Designing a small binder for a RecJ OB domain-containing protein

We start with a 94-residue helical minibinder that has no reliable placement against its target, a bacterial RecJ OB domain-containing protein. Every structure here is computed, and each change's effect is inferred from a prediction of the interface, with nothing measured.

The target: MPELRIDLELGVGEITAELVRYLAHAGPFGIGNPTPVFALRGVRAGAVRAVGREASHLKLRLRDGDAQIDAIGFRMADSHGPVARGGEPLDAAVHLQEDQWNGRRRIQARLVDLRPAG

The starting binder: MSQEEKVKRAKEVQKKLLEEIKDILKNPKLKKLVDDYAKAIAKAKTLEELLEALNKHRDKLEEISKGGDKEVKREVRRFLIVMLAFKIMIQSMR

The two are predicted to dock like this:
Amino acid sequence: MPELRIDLELGVGEITAELVRYLAHAGPFGIGNPTPVFALRGVRAGAVRAVGREASHLKLRLRDGDAQIDAIGFRMADSHGPVARGGEPLDAAVHLQEDQWNGRRRIQARLVDLRPAG
Amino acid sequence: MSQEEKVKRAKEVQKKLLEEIKDILKNPKLKKLVDDYAKAIAKAKTLEELLEALNKHRDKLEEISKGGDKEVKREVRRFLIVMLAFKIMIQSMR
């Protein structure tokens, strides 16, 4: 399996709007300037749902102690739904982004990968 | 953008972010490291020198983290995030 480049490991409680603002200074991201990938290790998933057209996207909440973050994995509902619902600790590789929904700004994780912890 | 303009912009962004995190950090060793790093950034004249300053001070930061408790490690991660953003910015300018 190809190795995924991890730029930094974070606790979920360290993910803030301030972090995303700091990262914006490094943008725009694209070819030649890849979006940073963060590892969230040993987290648990809750509120797991398939969403979007044909229920193809995986929406969930990642928890790390008292901290949590909403996450979405595009077209990952079938491939990663079972592992997300399994109840075991997980390692998540994510991009961090600000989401505007219903007039509010929130930090959301975009899943790059989701695997059993360890 | 010229090399000189790139260095100037990079310095301005990093300086601002360092000032912001210094107000948040509680650990005296980390506050001192912010100052030392800011001084090194200010003296750099090229993008390569900026990266060298970053790498040197990141190594010191990781050393402090290794000997620190949970709160120190959390503060180190905040500092590392500022350095990561800077590294990515410098690399995109090269």
């Amino acid at each position: 399996m190809p190795e995924l480049r991890i730029d930094l490991e974070l606790g979920v409680g360290e993910i803030t709007a301030e972090l995303v603002r700091y990262l914006a200074h490094a943008g725009p991201f694209g070819i030649g300037n890849p979006t940073p990938v963060f590892a969230l290790r040993g987290v648990r998933a809750g509120a797991v749902r398939a969403v979007g057209r044909e229920a193809s996207h995986l929406k969930l909440r990642l928890r790390d102690g008292d901290a949590q973050i909403d996450a979405i994995g595009f077209r990952m509902a079938d491939s990663h739904g079972p592992v997300a619902r399994g109840g075991e600790p997980l390692d998540a590789a994510v991009h961090l982004q600000e989401d505007q929904w219903n007039g509010r700004r929130r930090i959301q994780a975009r899943l790059v990968d989701l695997r059993p912890a360890g | 953008m010229s090399q000189e303009e790139k260095v100037k912009r990079a310095k301005e962004v990093q300086k601002k972010l360092l000032e912001e995190i210094k107000d948040i950090l509680k650990n005296p060793k980390l506050k001192k490291l912010v100052d030392d790093y800011a001084k090194a950034i200010a003296k750099a004249k090229t993008l390569e020198e900026l990266l060298e300053a970053l790498n040197k001070h990141r190594d010191k930061l990781e050393e402090i983290s290794k000997g620190g408790d949970k709160e120190v490690k959390r503060e180190v991660r905040r500092f590392l995030i500022v350095m990561l953003a800077f590294k990515i910015m410098i690399q995109s300018m090269r």

Each mutant is compared with the working design, the best so far. Replacements are always in the binder.

Is phenylalanine in place of Glu20, in helix 1, expected to enhance or reduce affinity? To reduce it. Neither version settles on the target, so no contact explains why. We keep the starting design.

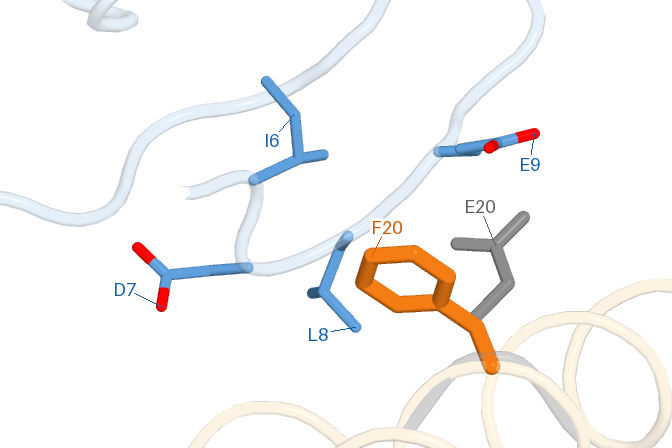
Phenylalanine in place of Glu20, overlaid near target Ile6 through Glu9, with the old side chain gray, the new one orange and the target blue. The close-ups each come from a single predicted structure, whose polar contacts are dashed; the discussion ignores those that don't recur across predictions.

Would tyrosine in place of Ala85, in helix 4, make a better or a worse predicted binder? A worse one. The placement stays uncertain, so the cause is unclear.

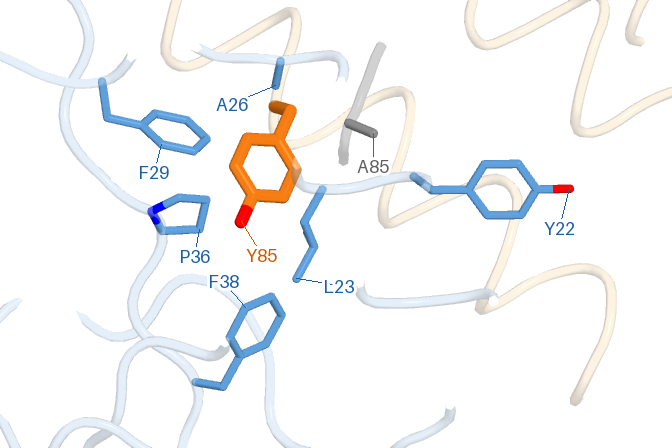
Tyrosine in place of Ala85, near target Tyr22, Leu23 and Phe38.

Up, down or flat: predicted binding with glutamine in place of Leu80, also in helix 4? Up. The binder now takes a definite position, with Gln80 against target Leu8. Perhaps this spot suits a side chain that packs with its stem and offers water a polar tip. This becomes the working design.

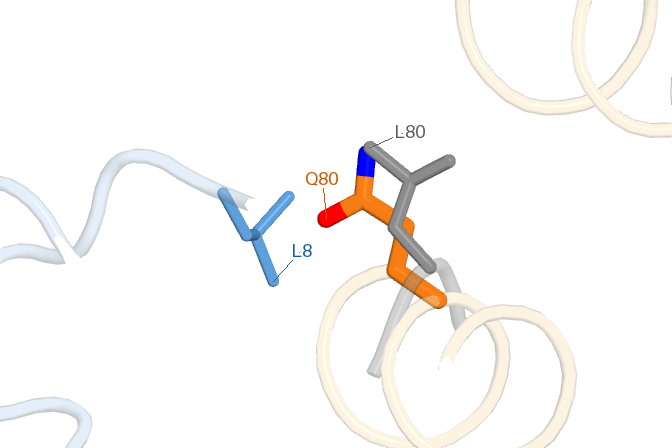
Glutamine in place of Leu80, beside target Leu8.

Val82, in helix 4, rests on target Tyr22. True or false: lysine in place of Val82 boosts predicted affinity? False; it falls sharply, and the placement becomes unreliable. A long, charged side chain probably suits that aromatic ring less well than compact valine does.

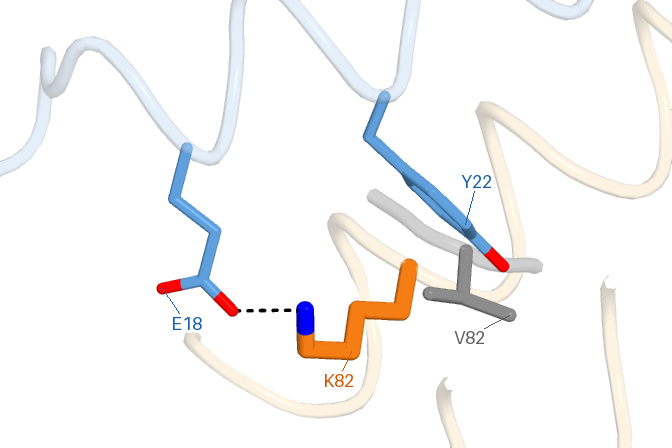
Lysine in place of Val82, near target Glu18 and Tyr22.

In helix 4, Gln80 touches target Leu8, while Ile88 meets target Ala26 and Pro36. Should we expect glutamate in place of Gln80, with methionine in place of Ile88, to enhance or reduce affinity? To reduce it. The binder loses its defined position. One replacement adds charge and the other flexibility, and this mutant cannot separate their effects.

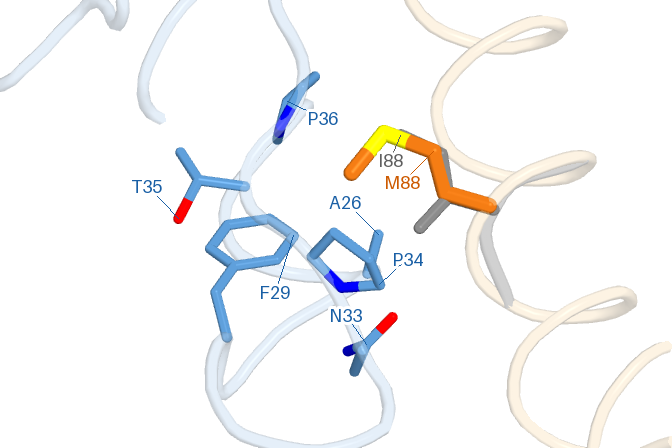
Methionine in place of Ile88, overlaid near target Ala26 and Pro36.

Leu17, in helix 1, lies against target Tyr22 and His25. Does glutamate in place of Leu17 give a better or a worse binder in the prediction? A much worse one, with no dependable placement. Burying a carboxylate against those rings likely costs it its water while sacrificing hydrophobic contact.

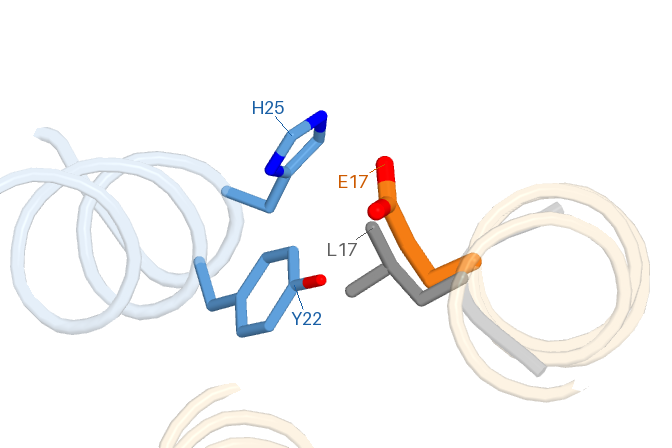
Glutamate in place of Leu17, overlaid near target Tyr22 and His25.

One turn along, Ile21 also touches target Tyr22. With leucine in place of Ile21, is computed binding up, down or flat? Down, and the binder no longer settles. The two residues are isomers, so the position of the branch probably matters to the fit.

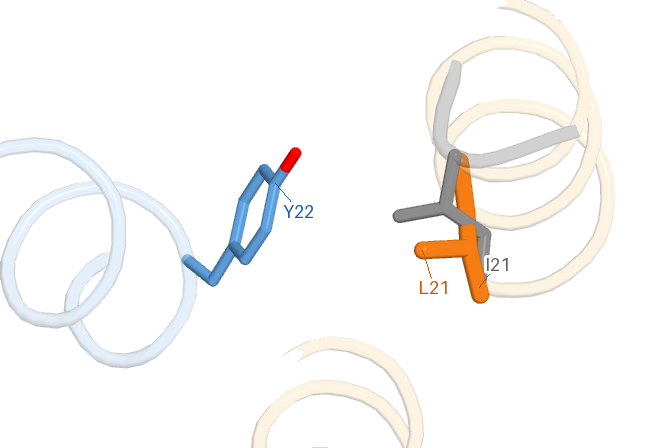
Leucine in place of Ile21, overlaid near target Tyr22.

In helix 4, Arg78 forms a salt bridge with target Glu18, and Val82 contacts target Tyr22. Is it true that leucine in place of Arg78, with alanine in place of Val82, raises predicted affinity? No, it drops, and the placement turns uncertain. Losing the charge pair, shrinking the hydrophobic contact, or both could be responsible.

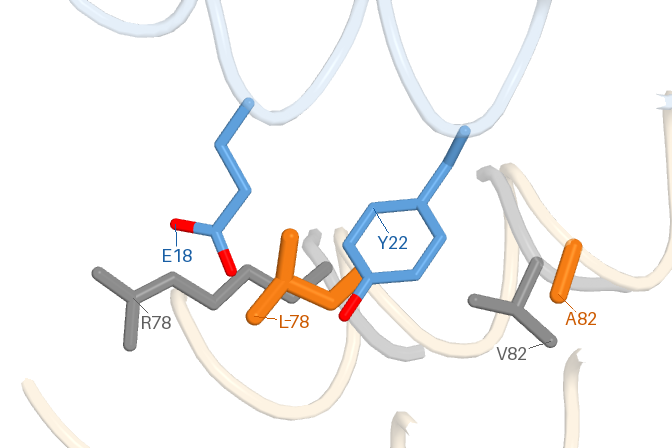
Leucine in place of Arg78 and alanine in place of Val82, near target Glu18 and Tyr22.

Thr46 sits in a loop, with no consistent target contact. Is serine in place of Thr46 expected to strengthen or weaken binding? Neither. Serine also stays clear of the target, which likely explains the indifference. We keep threonine.

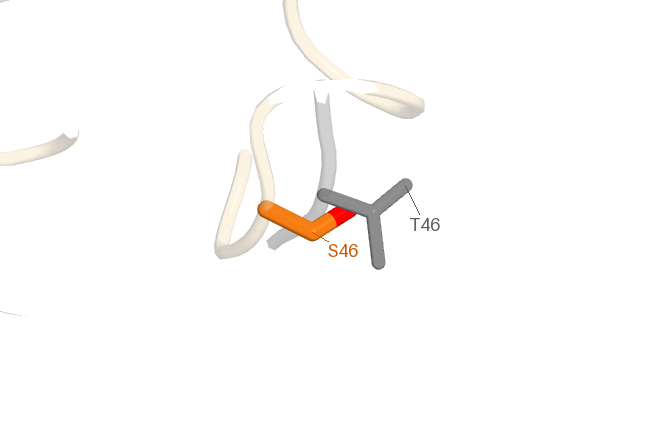
Serine in place of Thr46, with no target residue close enough to draw.

Gln80 touches target Leu8, and its neighbor Ile81 nestles among target Leu19, Tyr22 and Leu23. Is the modelled binder better or worse with valine in place of Gln80 and leucine in place of Ile81? Worse, and without a clear position. The lost polar tip or the shifted branch might each contribute.

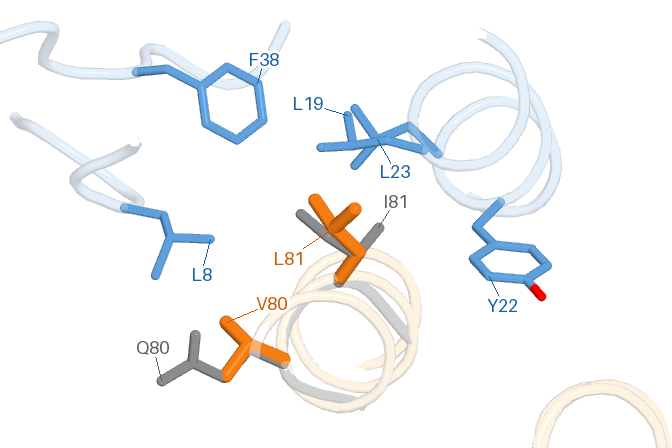
Valine in place of Gln80 and leucine in place of Ile81, overlaid near target Leu8, Leu19, Tyr22 and Leu23.

Val13, in helix 1, contacts target His25. Which way does predicted binding move with isoleucine in place of Val13, again with leucine in place of Ile81 at that hydrophobic patch? Down, with the placement unresolved. Both mutants carrying Leu81 fare worse, which casts suspicion on it, but neither tests it alone.

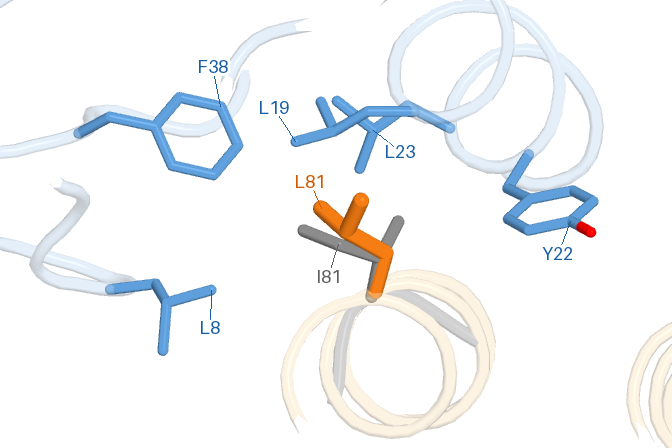
Leucine in place of Ile81, overlaid near target Leu19, Tyr22 and Leu23.

Return to Ile88, against target Ala26 and Pro36. True or false: valine in place of Ile88 improves computed affinity? False; it declines, and the binder has no firm position. Valine keeps the branch but is a carbon shorter, and may fill this nonpolar space less well.

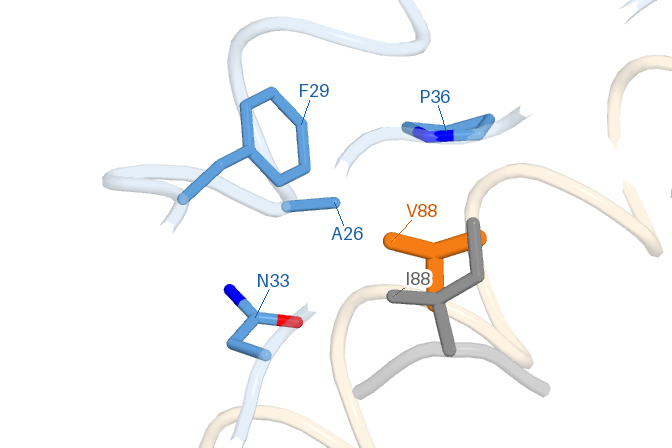
Valine in place of Ile88, near target Ala26 and Pro36.

Arg77, in helix 4, packs against target Leu10 and Glu14 and forms a salt bridge with the latter. Is lysine in place of Arg77 expected to enhance or reduce affinity? To enhance it greatly. Lysine keeps both packing contacts and trades the salt bridge for a hydrogen bond to the backbone of target Glu9. Its compact amino group may suit that strand better than arginine's broad, flat tip. We carry this mutant forward.

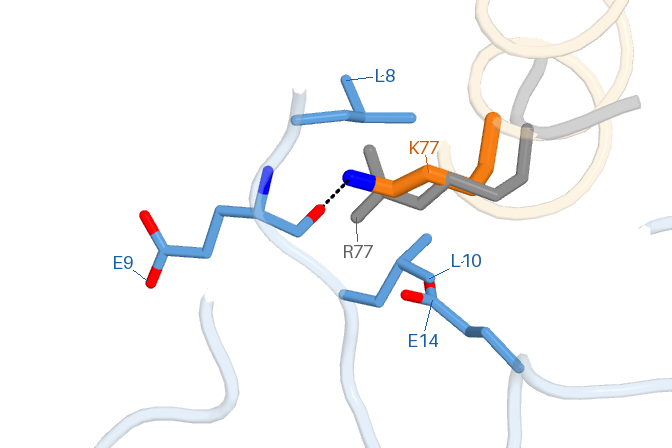
Lysine in place of Arg77, near target Glu9, Leu10 and Glu14.

Ile24, in helix 1, only grazes target Glu18, while Met89, in helix 4, contacts target His25 and Ala26. Do valine in place of Ile24 and isoleucine in place of Met89 make a better or a worse predicted binder? A better one. Val24 makes no lasting target contact, Ile89 retains only Ala26, and binder Ile81 gains contact with target Leu8. The helices may seat more snugly, though neither replacement can take the credit alone. Both join the working design.

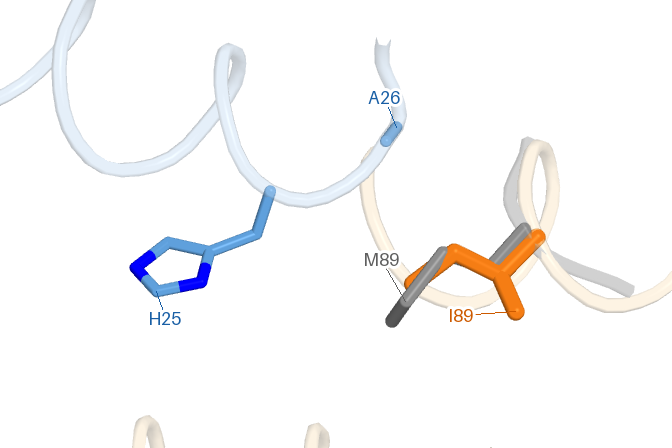
Isoleucine in place of Met89, near target His25 and Ala26.

Val13 still rests on target His25. Up, down or flat: modelled binding with threonine in place of Val13? Flat. Threonine keeps that contact, although binder Ile81 loses touch with target Leu8. Its similar shape seems enough here, despite the hydroxyl. Valine stays.

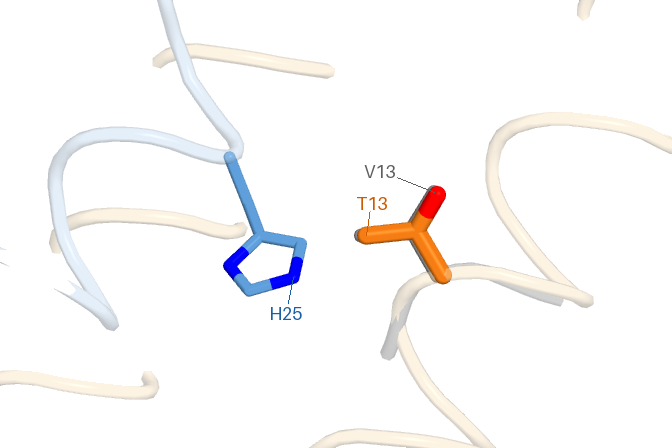
Threonine in place of Val13, beside target His25.

Leu84, in helix 4, fits against target Asp7, Leu23 and Phe38. Is it true that phenylalanine in place of Leu84 boosts predicted affinity? No, it falls steeply, and the defined placement disappears. The rigid ring is probably too bulky for a space that leucine already fills.

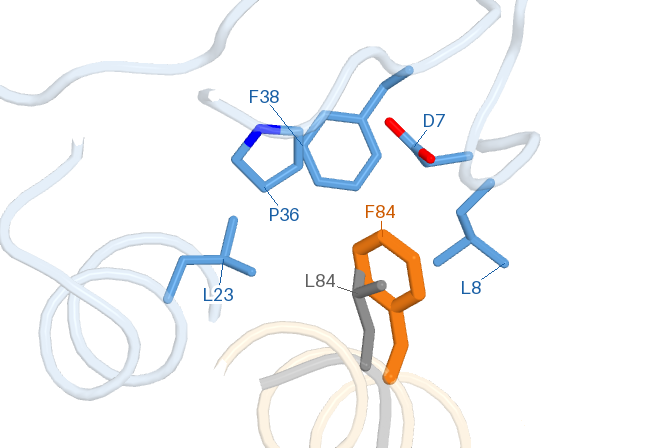
Phenylalanine in place of Leu84, near target Asp7, Leu23 and Phe38.

Gln80 remains against target Leu8. Is glutamate in place of Gln80, this time alone, expected to raise or lower affinity? Neither. Glutamate keeps the contact, suggesting that a polar side chain of this length serves with or without charge. That points toward Met88 in the earlier pair, though the surrounding design has since changed. We retain glutamine.

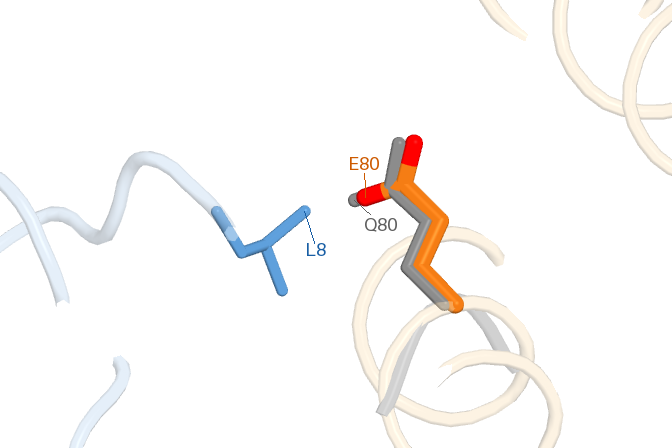
Glutamate in place of Gln80, beside target Leu8.

Glu20, in helix 1, now forms a salt bridge with target Arg21. Would alanine in place of Glu20 give a better or a worse predicted binder? A far worse one. Alanine makes no persistent target contact, and losing the charge pair is the likely cause.

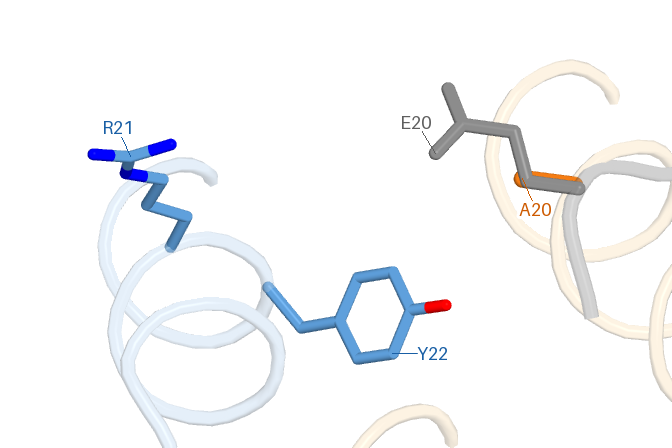
Alanine in place of Glu20, near target Arg21 and Tyr22.

The best design overall carries valine in place of Ile24, lysine in place of Arg77, glutamine in place of Leu80 and isoleucine in place of Met89. It has a confidently modelled interface and is predicted to bind far better than the start.

Its sequence: MSQEEKVKRAKEVQKKLLEEIKDVLKNPKLKKLVDDYAKAIAKAKTLEELLEALNKHRDKLEEISKGGDKEVKREVKRFQIVMLAFKIIIQSMR

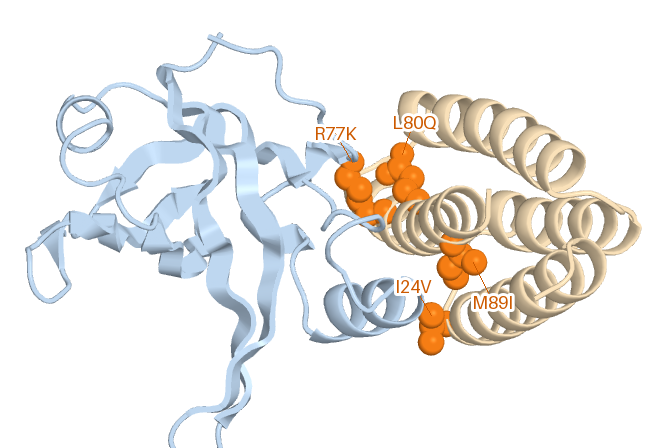
The whole complex, with the target pale blue, the binder pale orange and the side chains that differ from the start as orange spheres.

So what does this target want? The predictions favor a closely fitted aliphatic core on helices 1 and 4. Binder Leu17, Ile21 and Val82 gather around target Tyr22, while binder Ile81 and Leu84 cover the patch around target Leu23 and Phe38. Binder Ile88 and Ile89 meet target Ala26, with Ile88 also reaching target Pro36. Against target His25, position 13 accepts valine or threonine.

Around that core, they favor polar partners: glutamate at 20 for target Arg21, lysine at 77 for the backbone of target Glu9, and glutamine or glutamate at 80 beside target Leu8. Binder Arg78 pairs with target Glu18, though its contribution is never isolated.

The predictions argue against glutamate at 17, lysine at 82, phenylalanine at 84 and removing the acid at 20. Even leucine at 21 or valine at 88 lowers predicted binding, so the core appears to need a particular shape as well as hydrophobic character.